Designing a minibinder against a PIN family toxin

The target is the PIN family toxin component of a toxin-antitoxin system from an Omnitrophica bacterium. All structures and outcomes here are computed, and none has been tested experimentally.

Target sequence: MRNNPWKVFIDTNVIISGLMSHTGASAVILDLGEAEEILIIINQHILVEADRIFLTKFPHLVDQFRYFIKNLSPLLLDDPKPKAVHAAQKIIEIGDAPILATLKSEKIDYFVTLDTKHFKTPQVTSYIETPILTPGEFLKKFQKFWEQSN

Starting binder, 81 residues: MSDFEELAEALAEFKRIMREARSKGPVDREELERIVEELRRKYRGAAFQLLKRVVDKKFEKYAKNPSGFFLFLFFSSFFSV

Modelled complex:
Amino acid sequence: MRNNPWKVFIDTNVIISGLMSHTGASAVILDLGEAEEILIIINQHILVEADRIFLTKFPHLVDQFRYFIKNLSPLLLDDPKPKAVHAAQKIIEIGDAPILATLKSEKIDYFVTLDTKHFKTPQVTSYIETPILTPGEFLKKFQKFWEQSN
Amino acid sequence: MSDFEELAEALAEFKRIMREARSKGPVDREELERIVEELRRKYRGAAFQLLKRVVDKKFEKYAKNPSGFFLFLFFSSFFSV
């Protein structure tokens, strides 16, 4: 692991996109995580959601998905407290509230998602300090940082 | 091409070449190193250096279980055509 790696919280859609397409920014983020160049962070909500998508839409890949998660060894954050989730529900739709609550309470360097519609709003950006990036935007920042450090 | 696009393209091309090599037989460290070095001619600077670091770290991680290395490279090969 790099000394003090970037702490990168990733959305379910980044996991699915990165695993289902080996070419693209989401896939590169997963590669960087597995190579320990960044610290990939998820919470229980994201893990359960991803597992459910594989169980329902790609059941023949469930064992491979679970094997990937085990080998990736992401930092799995505790679930946000119900009070924090309820507060987040006033700002973002209920399905994303556990993610927003985690971003409010945890020290995370970047949040990466393909779904900028729900997260890049004035209400969300005034509520959390964590930068919200697409996979492409994240890779641009990471590569520039890496060039300056190496 | 932007620096971001170059890294993503380099890793994608590495994976394409590895898939083709794997279809012809086992890929050992020497073949892996030859494939990475071939990409040096096309991808320069940070894109190549980060590619090499990622590939080396993942291969070391799976040295005792090469099936894991190739599983991750080709996880979605049946669905990414």
């Amino acid at each position: 692991m790099r000394n003090n790696p970037w702490k990168v919280f990733i959305d379910t859609n980044v996991i699915i996109s990165g695993l289902m397409s080996h070419t693209g920014a989401s896939a590169v983020i997963l590669d960087l995580g597995e190579a320990e160049e960044i610290l990939i962070i998820i919470n229980q909500h994201i893990l359960v959601e991803a597992d459910r998508i594989f169980l329902t839409k790609f059941p023949h890949l469930v064992d491979q998905f679970r094997y990937f998660i085990k080998n990736l060894s992401p930092l799995l954050l505790d679930d946000p407290k119900p009070k924090a989730v309820h507060a987040a529900q006033k700002i973002i739709e209920i399905g994303d509230a556990p993610i927003l609550a985690t971003l409010k309470s945890e020290k995370i360097d970047y949040f990466v998602t393909l779904d900028t519609k729900h997260f890049k709003t004035p209400q969300v950006t005034s509520y959390i300090e964590t930068p919200i990036l697409t996979p492409g935007e994240f890779l641009k920042k990471f590569q520039k940082f890496w060039e300056q450090s190496n | 091409m932007s620096d971001f696009e170059e890294l993503a393209e380099a890793l994608a091309e590495f994976k394409r070449i590895m898939r083709e090599a794997r279809s012809k037989g086992p890929v050992d460290r020497e073949e892996l190193e030859r494939i990475v070095e071939e990409l040096r001619r096309k991808y320069r600077g940070a894109a190549f250096q980060l590619l090499k670091r990622v590939v080396d770290k993942k291969f070391e991680k799976y040295a005792k279980n090469p099936s894991g290395f190739f599983l991750f490279l080709f996880f979605s090969s049946f669905f990414s055509v």

The binder rests on three of its helices. The first lies along target Val28 and reaches target Gln143. The third runs from target Trp146 to the acidic Asp31, Glu34 and Glu37, while the fourth sets phenylalanines against target Leu19, Met20 and Leu61. Each mutant carries two replacements in the binder and is compared with the working design, the best so far.

Problem: Tyr62 to Phe with Ser76 to Glu: keep or toss?

Solution: Toss; predicted binding worsens. Without its hydroxyl, residue 62 cannot hydrogen bond to target Glu34, and it also leaves target Asn71. Glu76 touches target His22 but gives up serine's bond to the target's Ser21 backbone. Either loss could matter.

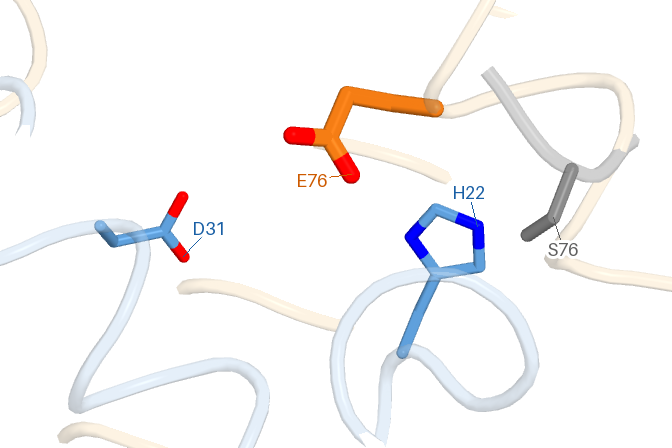
Ser76 to Glu near target His22 and Asp31, with the old side chain gray, the new one orange and target residues blue. In every panel, a dashed line is a polar contact in that particular model; the text follows the consensus of the predictions, so the two can differ.

Problem: With Phe4 to Glu and Phe59 to Trp, is binding tightened or loosened?

Solution: Tightened, the prediction suggests, and both replacements carry forward. The contacts do not explain why. Phe4 lay against target Gly136, Leu139 and Lys140, whereas Glu4 has no lasting partner, and neither residue at 59 engages the target.

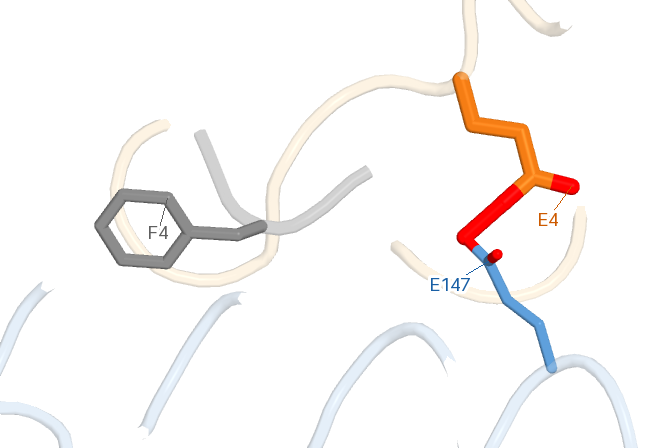
Phe4 to Glu, with target Glu147.

Problem: How does the mutant with Asp3 to Glu and Val81 to Thr fare?

Solution: It fares better in the prediction and becomes the working design. Asp3 had lost touch with the target, but the longer Glu3 meets target Gln143, with a backbone hydrogen bond, despite the like charge of target Glu147 nearby. At the binder's tail, valine only grazed target His60, while threonine hydrogen bonds to it. Both may help.

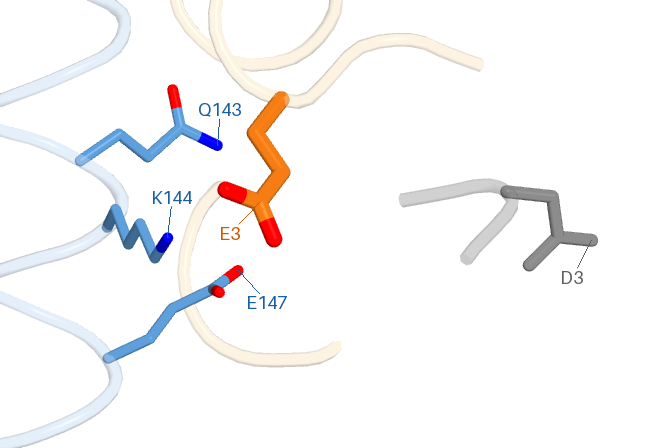
Asp3 to Glu beside target Gln143, Lys144 and Glu147.

Problem: Do Phe74 to Leu and Ser80 to Asn make a weaker binder?

Solution: Yes, much weaker, as modelled. Neither position holds a steady target contact before or after. Elsewhere, binder Lys61 loses its salt bridge to target Glu36, so the harm may be indirect.

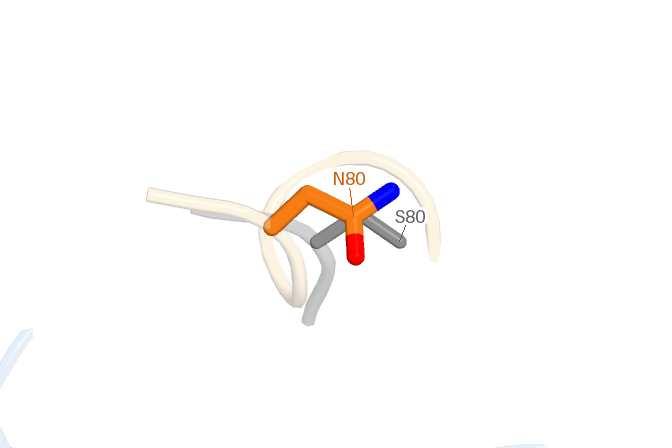
Ser80 to Asn, with no target residue close enough to draw.

Problem: True or false: Ala46 to Leu with Ser80 to Asn would favor binding.

Solution: False; the pair is predicted to disfavor it. Leu46 adds target Gln143 to alanine's neighbors, Trp146 and Glu147, and Asn80 now hydrogen bonds to target His22. However, binder Lys15 lets go of that histidine, so the new contacts may merely displace useful ones.

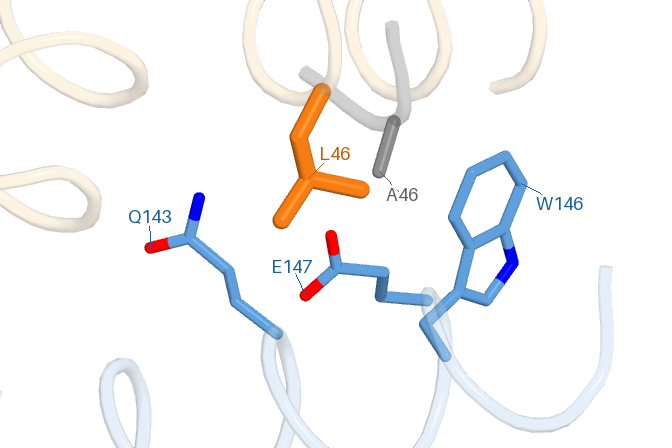
Ala46 to Leu beside target Gln143, Trp146 and Glu147.

Problem: Should I prioritize Arg53 to Ser with Phe79 to Tyr?

Solution: No; expected binding falls. Ser53 trades a salt bridge to target Glu37 for a hydrogen bond. Phe79 nestled among target Leu19, Met20, Phe54, Phe58 and Leu61, but tyrosine keeps only Met20, perhaps because its hydroxyl suits this greasy patch poorly.

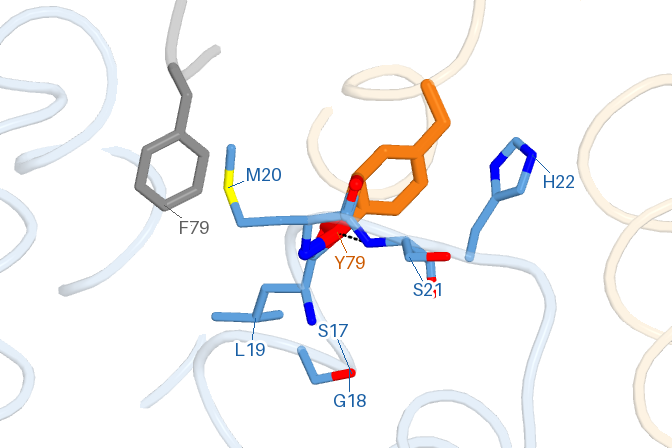
Phe79 to Tyr near target Leu19, Met20, Ser21 and His22.

Problem: Lys58 to Phe with Tyr62 to Leu: keep or toss?

Solution: Toss; computed binding worsens sharply. Phe58 lies against target Asp31 and Glu34 but cannot form lysine's salt bridges with them, and Leu62 loses target Glu34 and Asn71. These acids probably need charged or polar partners.

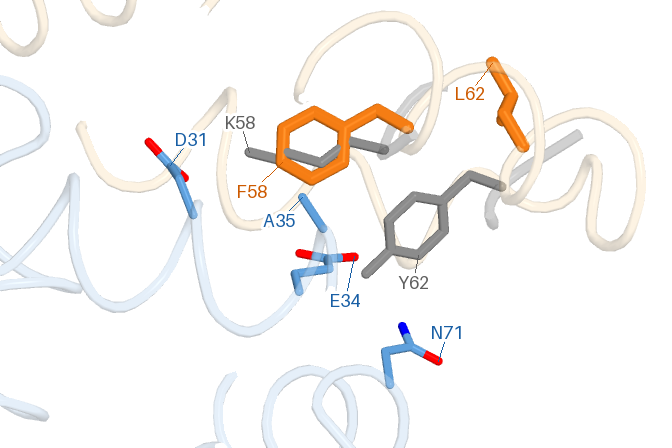
Lys58 to Phe and Tyr62 to Leu, with target Asp31, Glu34, Ala35 and Asn71.

Problem: With Leu11 to Pro and Arg53 to Gln, is binding tightened or loosened?

Solution: Greatly loosened, by the prediction, which finds no reliable placement for the binder. Leu11 touched target Val28, and proline there may disrupt the first helix. Glutamine also lacks the charge that paired Arg53 with target Glu37.

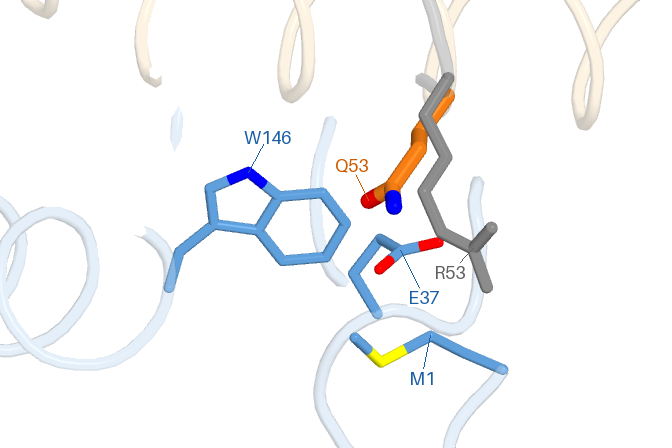
Arg53 to Gln laid onto the earlier pose, near target Met1, Glu37 and Trp146.

Problem: How does the mutant with Arg19 to Tyr and Leu50 to Asn fare?

Solution: It fares far worse in the prediction, and its position on the target is uncertain. Arg19 only brushed target His22, whereas Leu50 sat against target Phe142 and Trp146. A polar amide facing those rings is the likelier cause, though the pair cannot be separated.

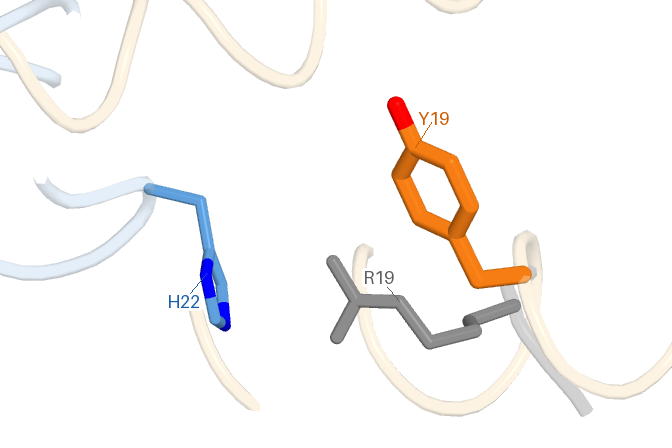
Arg19 to Tyr laid onto the earlier pose, near target His22.

Problem: Do Lys57 to Trp and Thr81 to Tyr make a weaker binder?

Solution: Yes, far weaker by computation. Trp57 spreads across target Glu34, Ala35 and Glu36 but forfeits lysine's salt bridge to target Glu37. Tyr81 drops the hydrogen bond to target His60. Bulk seems a poor substitute for these polar links.

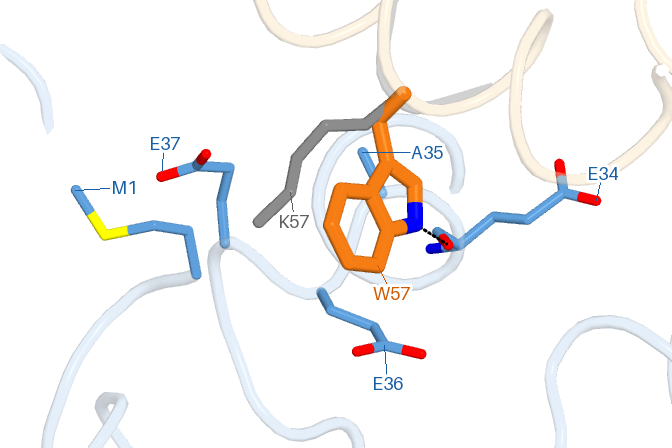
Lys57 to Trp beside target Glu34, Ala35, Glu36 and Glu37.

Problem: True or false: Glu3 to Asp with Glu4 to Asp would favor binding.

Solution: False; predicted binding declines. Asp3 keeps the backbone bond to target Gln143 but no longer rests against it. Glu4 has by now settled against target Gly136, Leu139 and Lys140, and Asp4 reaches only Lys140. Charge is unchanged, so length may be what counts.

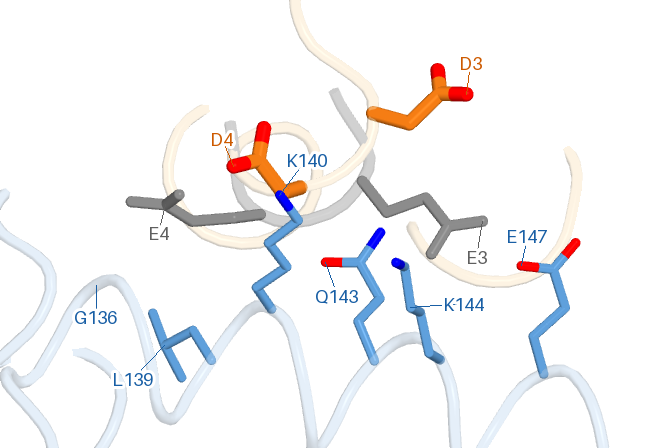
Glu3 to Asp and Glu4 to Asp, near target Gly136, Leu139, Lys140 and Gln143.

Problem: Should I prioritize Lys15 to Ser with Thr81 to Asn?

Solution: No; expected binding falls steeply. Lys15 forms a salt bridge with target Asp31 and a hydrogen bond to the target's His22 backbone, and short, neutral serine keeps neither. Asn81 also loses target His60, so the cost may be shared.

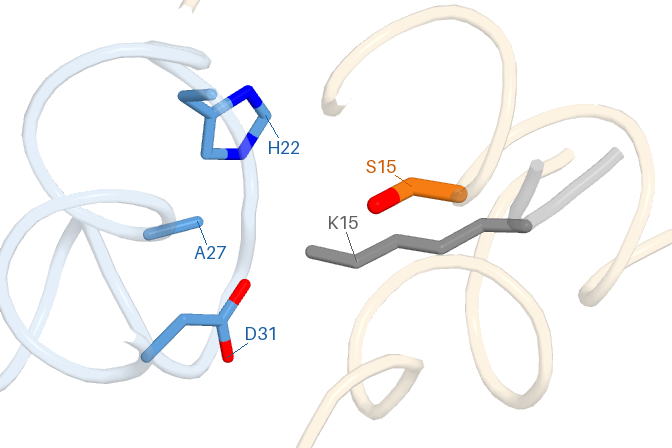
Lys15 to Ser near target His22, Ala27 and Asp31.

Problem: Ser76 to Ala with Phe78 to Lys: keep or toss?

Solution: Toss; modelled binding is far worse, with no dependable pose. Ser76 fitted along target Leu19 to His22, hydrogen bonding at both ends, and alanine lacks its hydroxyl. Lys78 puts a charge where a ring covered target Leu61. Either could unseat the fourth helix.

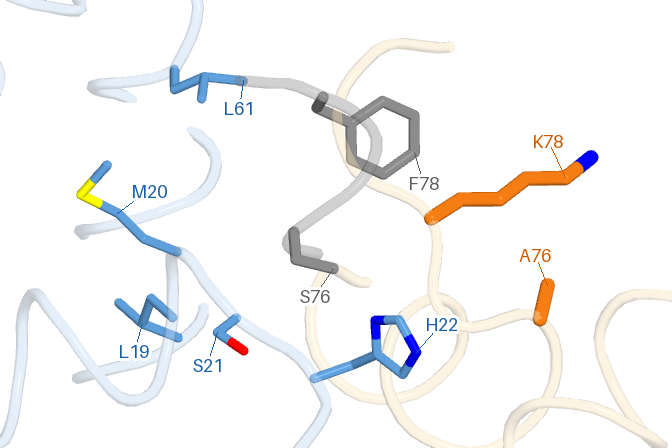
Ser76 to Ala and Phe78 to Lys laid onto the earlier pose, near target Leu19 to His22 and Leu61.

Problem: With Ala8 to Ile and Glu38 to Gln, is binding tightened or loosened?

Solution: Tightened, going by the prediction, and both join the working design. Alanine scarcely reached target Val28, while isoleucine contacts target Gly24, Ala25, Val28 and Leu139. Filling this nonpolar space is a plausible reason, although residue 38, off the interface, could contribute indirectly.

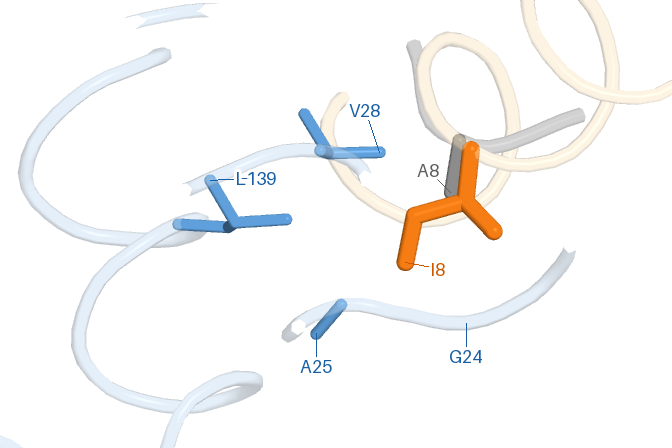
Ala8 to Ile among target Gly24, Ala25, Val28 and Leu139.

Problem: How does the mutant with Glu3 to Ala and Arg53 to Lys fare?

Solution: Its predicted binding is far worse. Ala3 still touches target Gln143. Lys53 remains positive yet loses both the salt bridge to target Glu37 and the contact with target Trp146, suggesting that arginine's reach and flat tip matter alongside its charge.

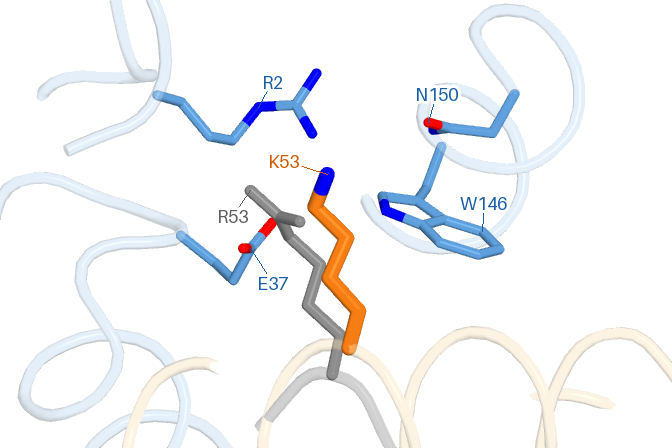
Arg53 to Lys near target Arg2, Glu37 and Trp146.

Problem: Do Ala46 to Leu and Gly68 to Gln make a weaker binder?

Solution: Yes, much weaker in the prediction. This time Leu46 keeps target Glu147 but loses target Trp146. Residue 68 only skims target Tyr67 either way, so the contacts say little about so large a drop.

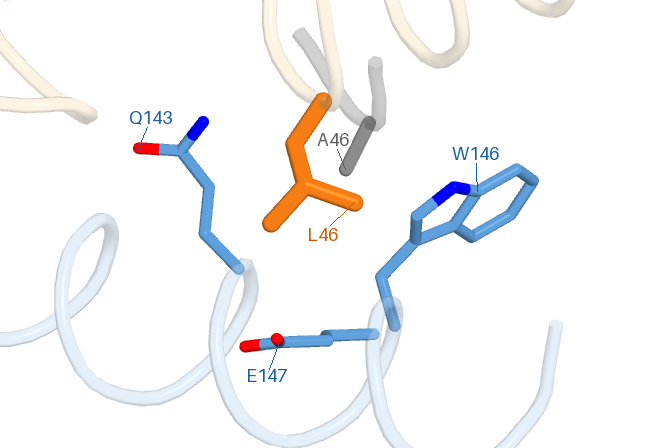
Ala46 to Leu near target Gln143, Trp146 and Glu147.

Problem: True or false: Leu11 to Phe with Leu50 to Ile would favor binding.

Solution: False; predicted binding is about the same, and the working design stands. Phe11 keeps target Val28 and adds target Asp31. Ile50 retains target Phe142 and Trp146 while exchanging target Leu32 for Gln143. Both sites seem to tolerate another hydrophobic shape, unless opposing effects cancel.

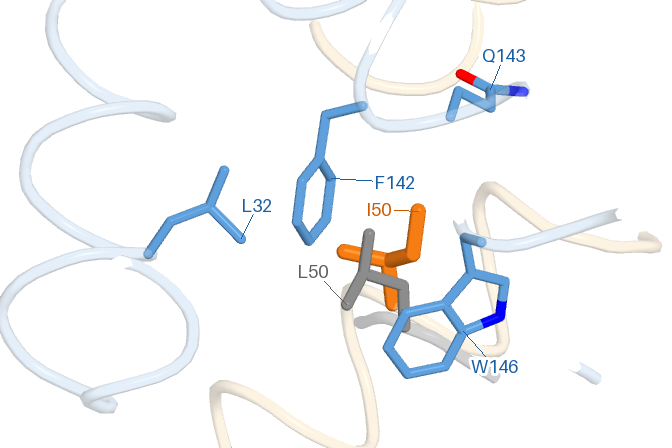
Leu50 to Ile among target Leu32, Phe142, Gln143 and Trp146.

Problem: Should I prioritize Lys58 to Ile with Ser80 to Asn?

Solution: No; computed binding falls. Ile58 stays against target Glu34 and Ala35, but the salt bridges to target Asp31 and Glu34 disappear. Asn80 gains a hydrogen bond to target His22, yet every mutant carrying it does worse, so the blame is uncertain.

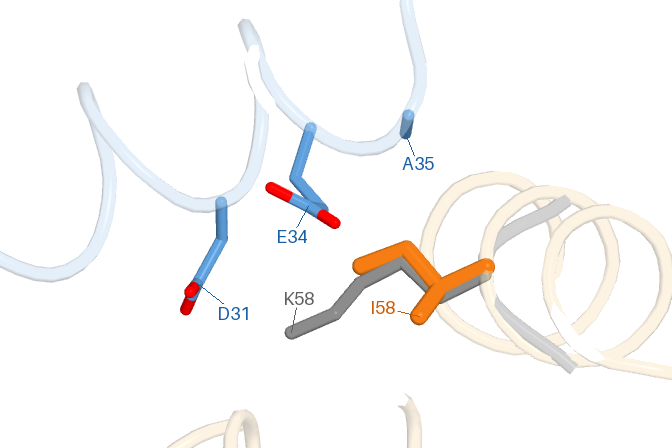
Lys58 to Ile beside target Asp31, Glu34 and Ala35.

The best design overall carries Asp3 to Glu, Phe4 to Glu, Ala8 to Ile, Glu38 to Gln, Phe59 to Trp and Val81 to Thr. It is predicted to bind far better than the start, with a confidently modelled interface, although Thr81's bond to target His60 does not persist in it.

Final sequence: MSEEEELIEALAEFKRIMREARSKGPVDREELERIVEQLRRKYRGAAFQLLKRVVDKKWEKYAKNPSGFFLFLFFSSFFST

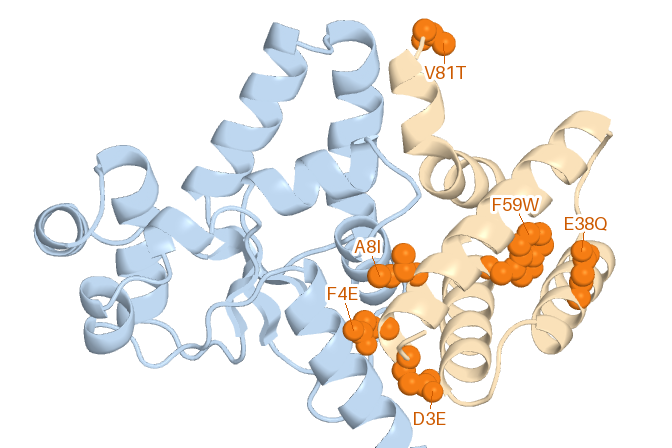
The final complex, with the target pale blue, the binder pale orange and the changed side chains as orange spheres.

Since replacements come in pairs, lessons about single positions remain inferences. The predictions favor hydrophobic binder residues at three sites: Ile8 and Leu11 by target Val28, Leu50 against target Phe142 and Trp146, and Phe75, Phe78 and Phe79 over the patch around target Leu19 and Leu61. The target's acidic Asp31, Glu34 and Glu37 appear to want binder Lys15, Lys58 and Arg53, supported by the hydroxyl of Tyr62. The binder also does best with small Ser76 beside target His22, and with glutamate over aspartate at 3 and 4.

The predictions argue against trading salt bridges for bulk, putting polar groups into the hydrophobic patches, placing proline in the first helix, or enlarging binder Ala46 or Ser80 merely to add contacts.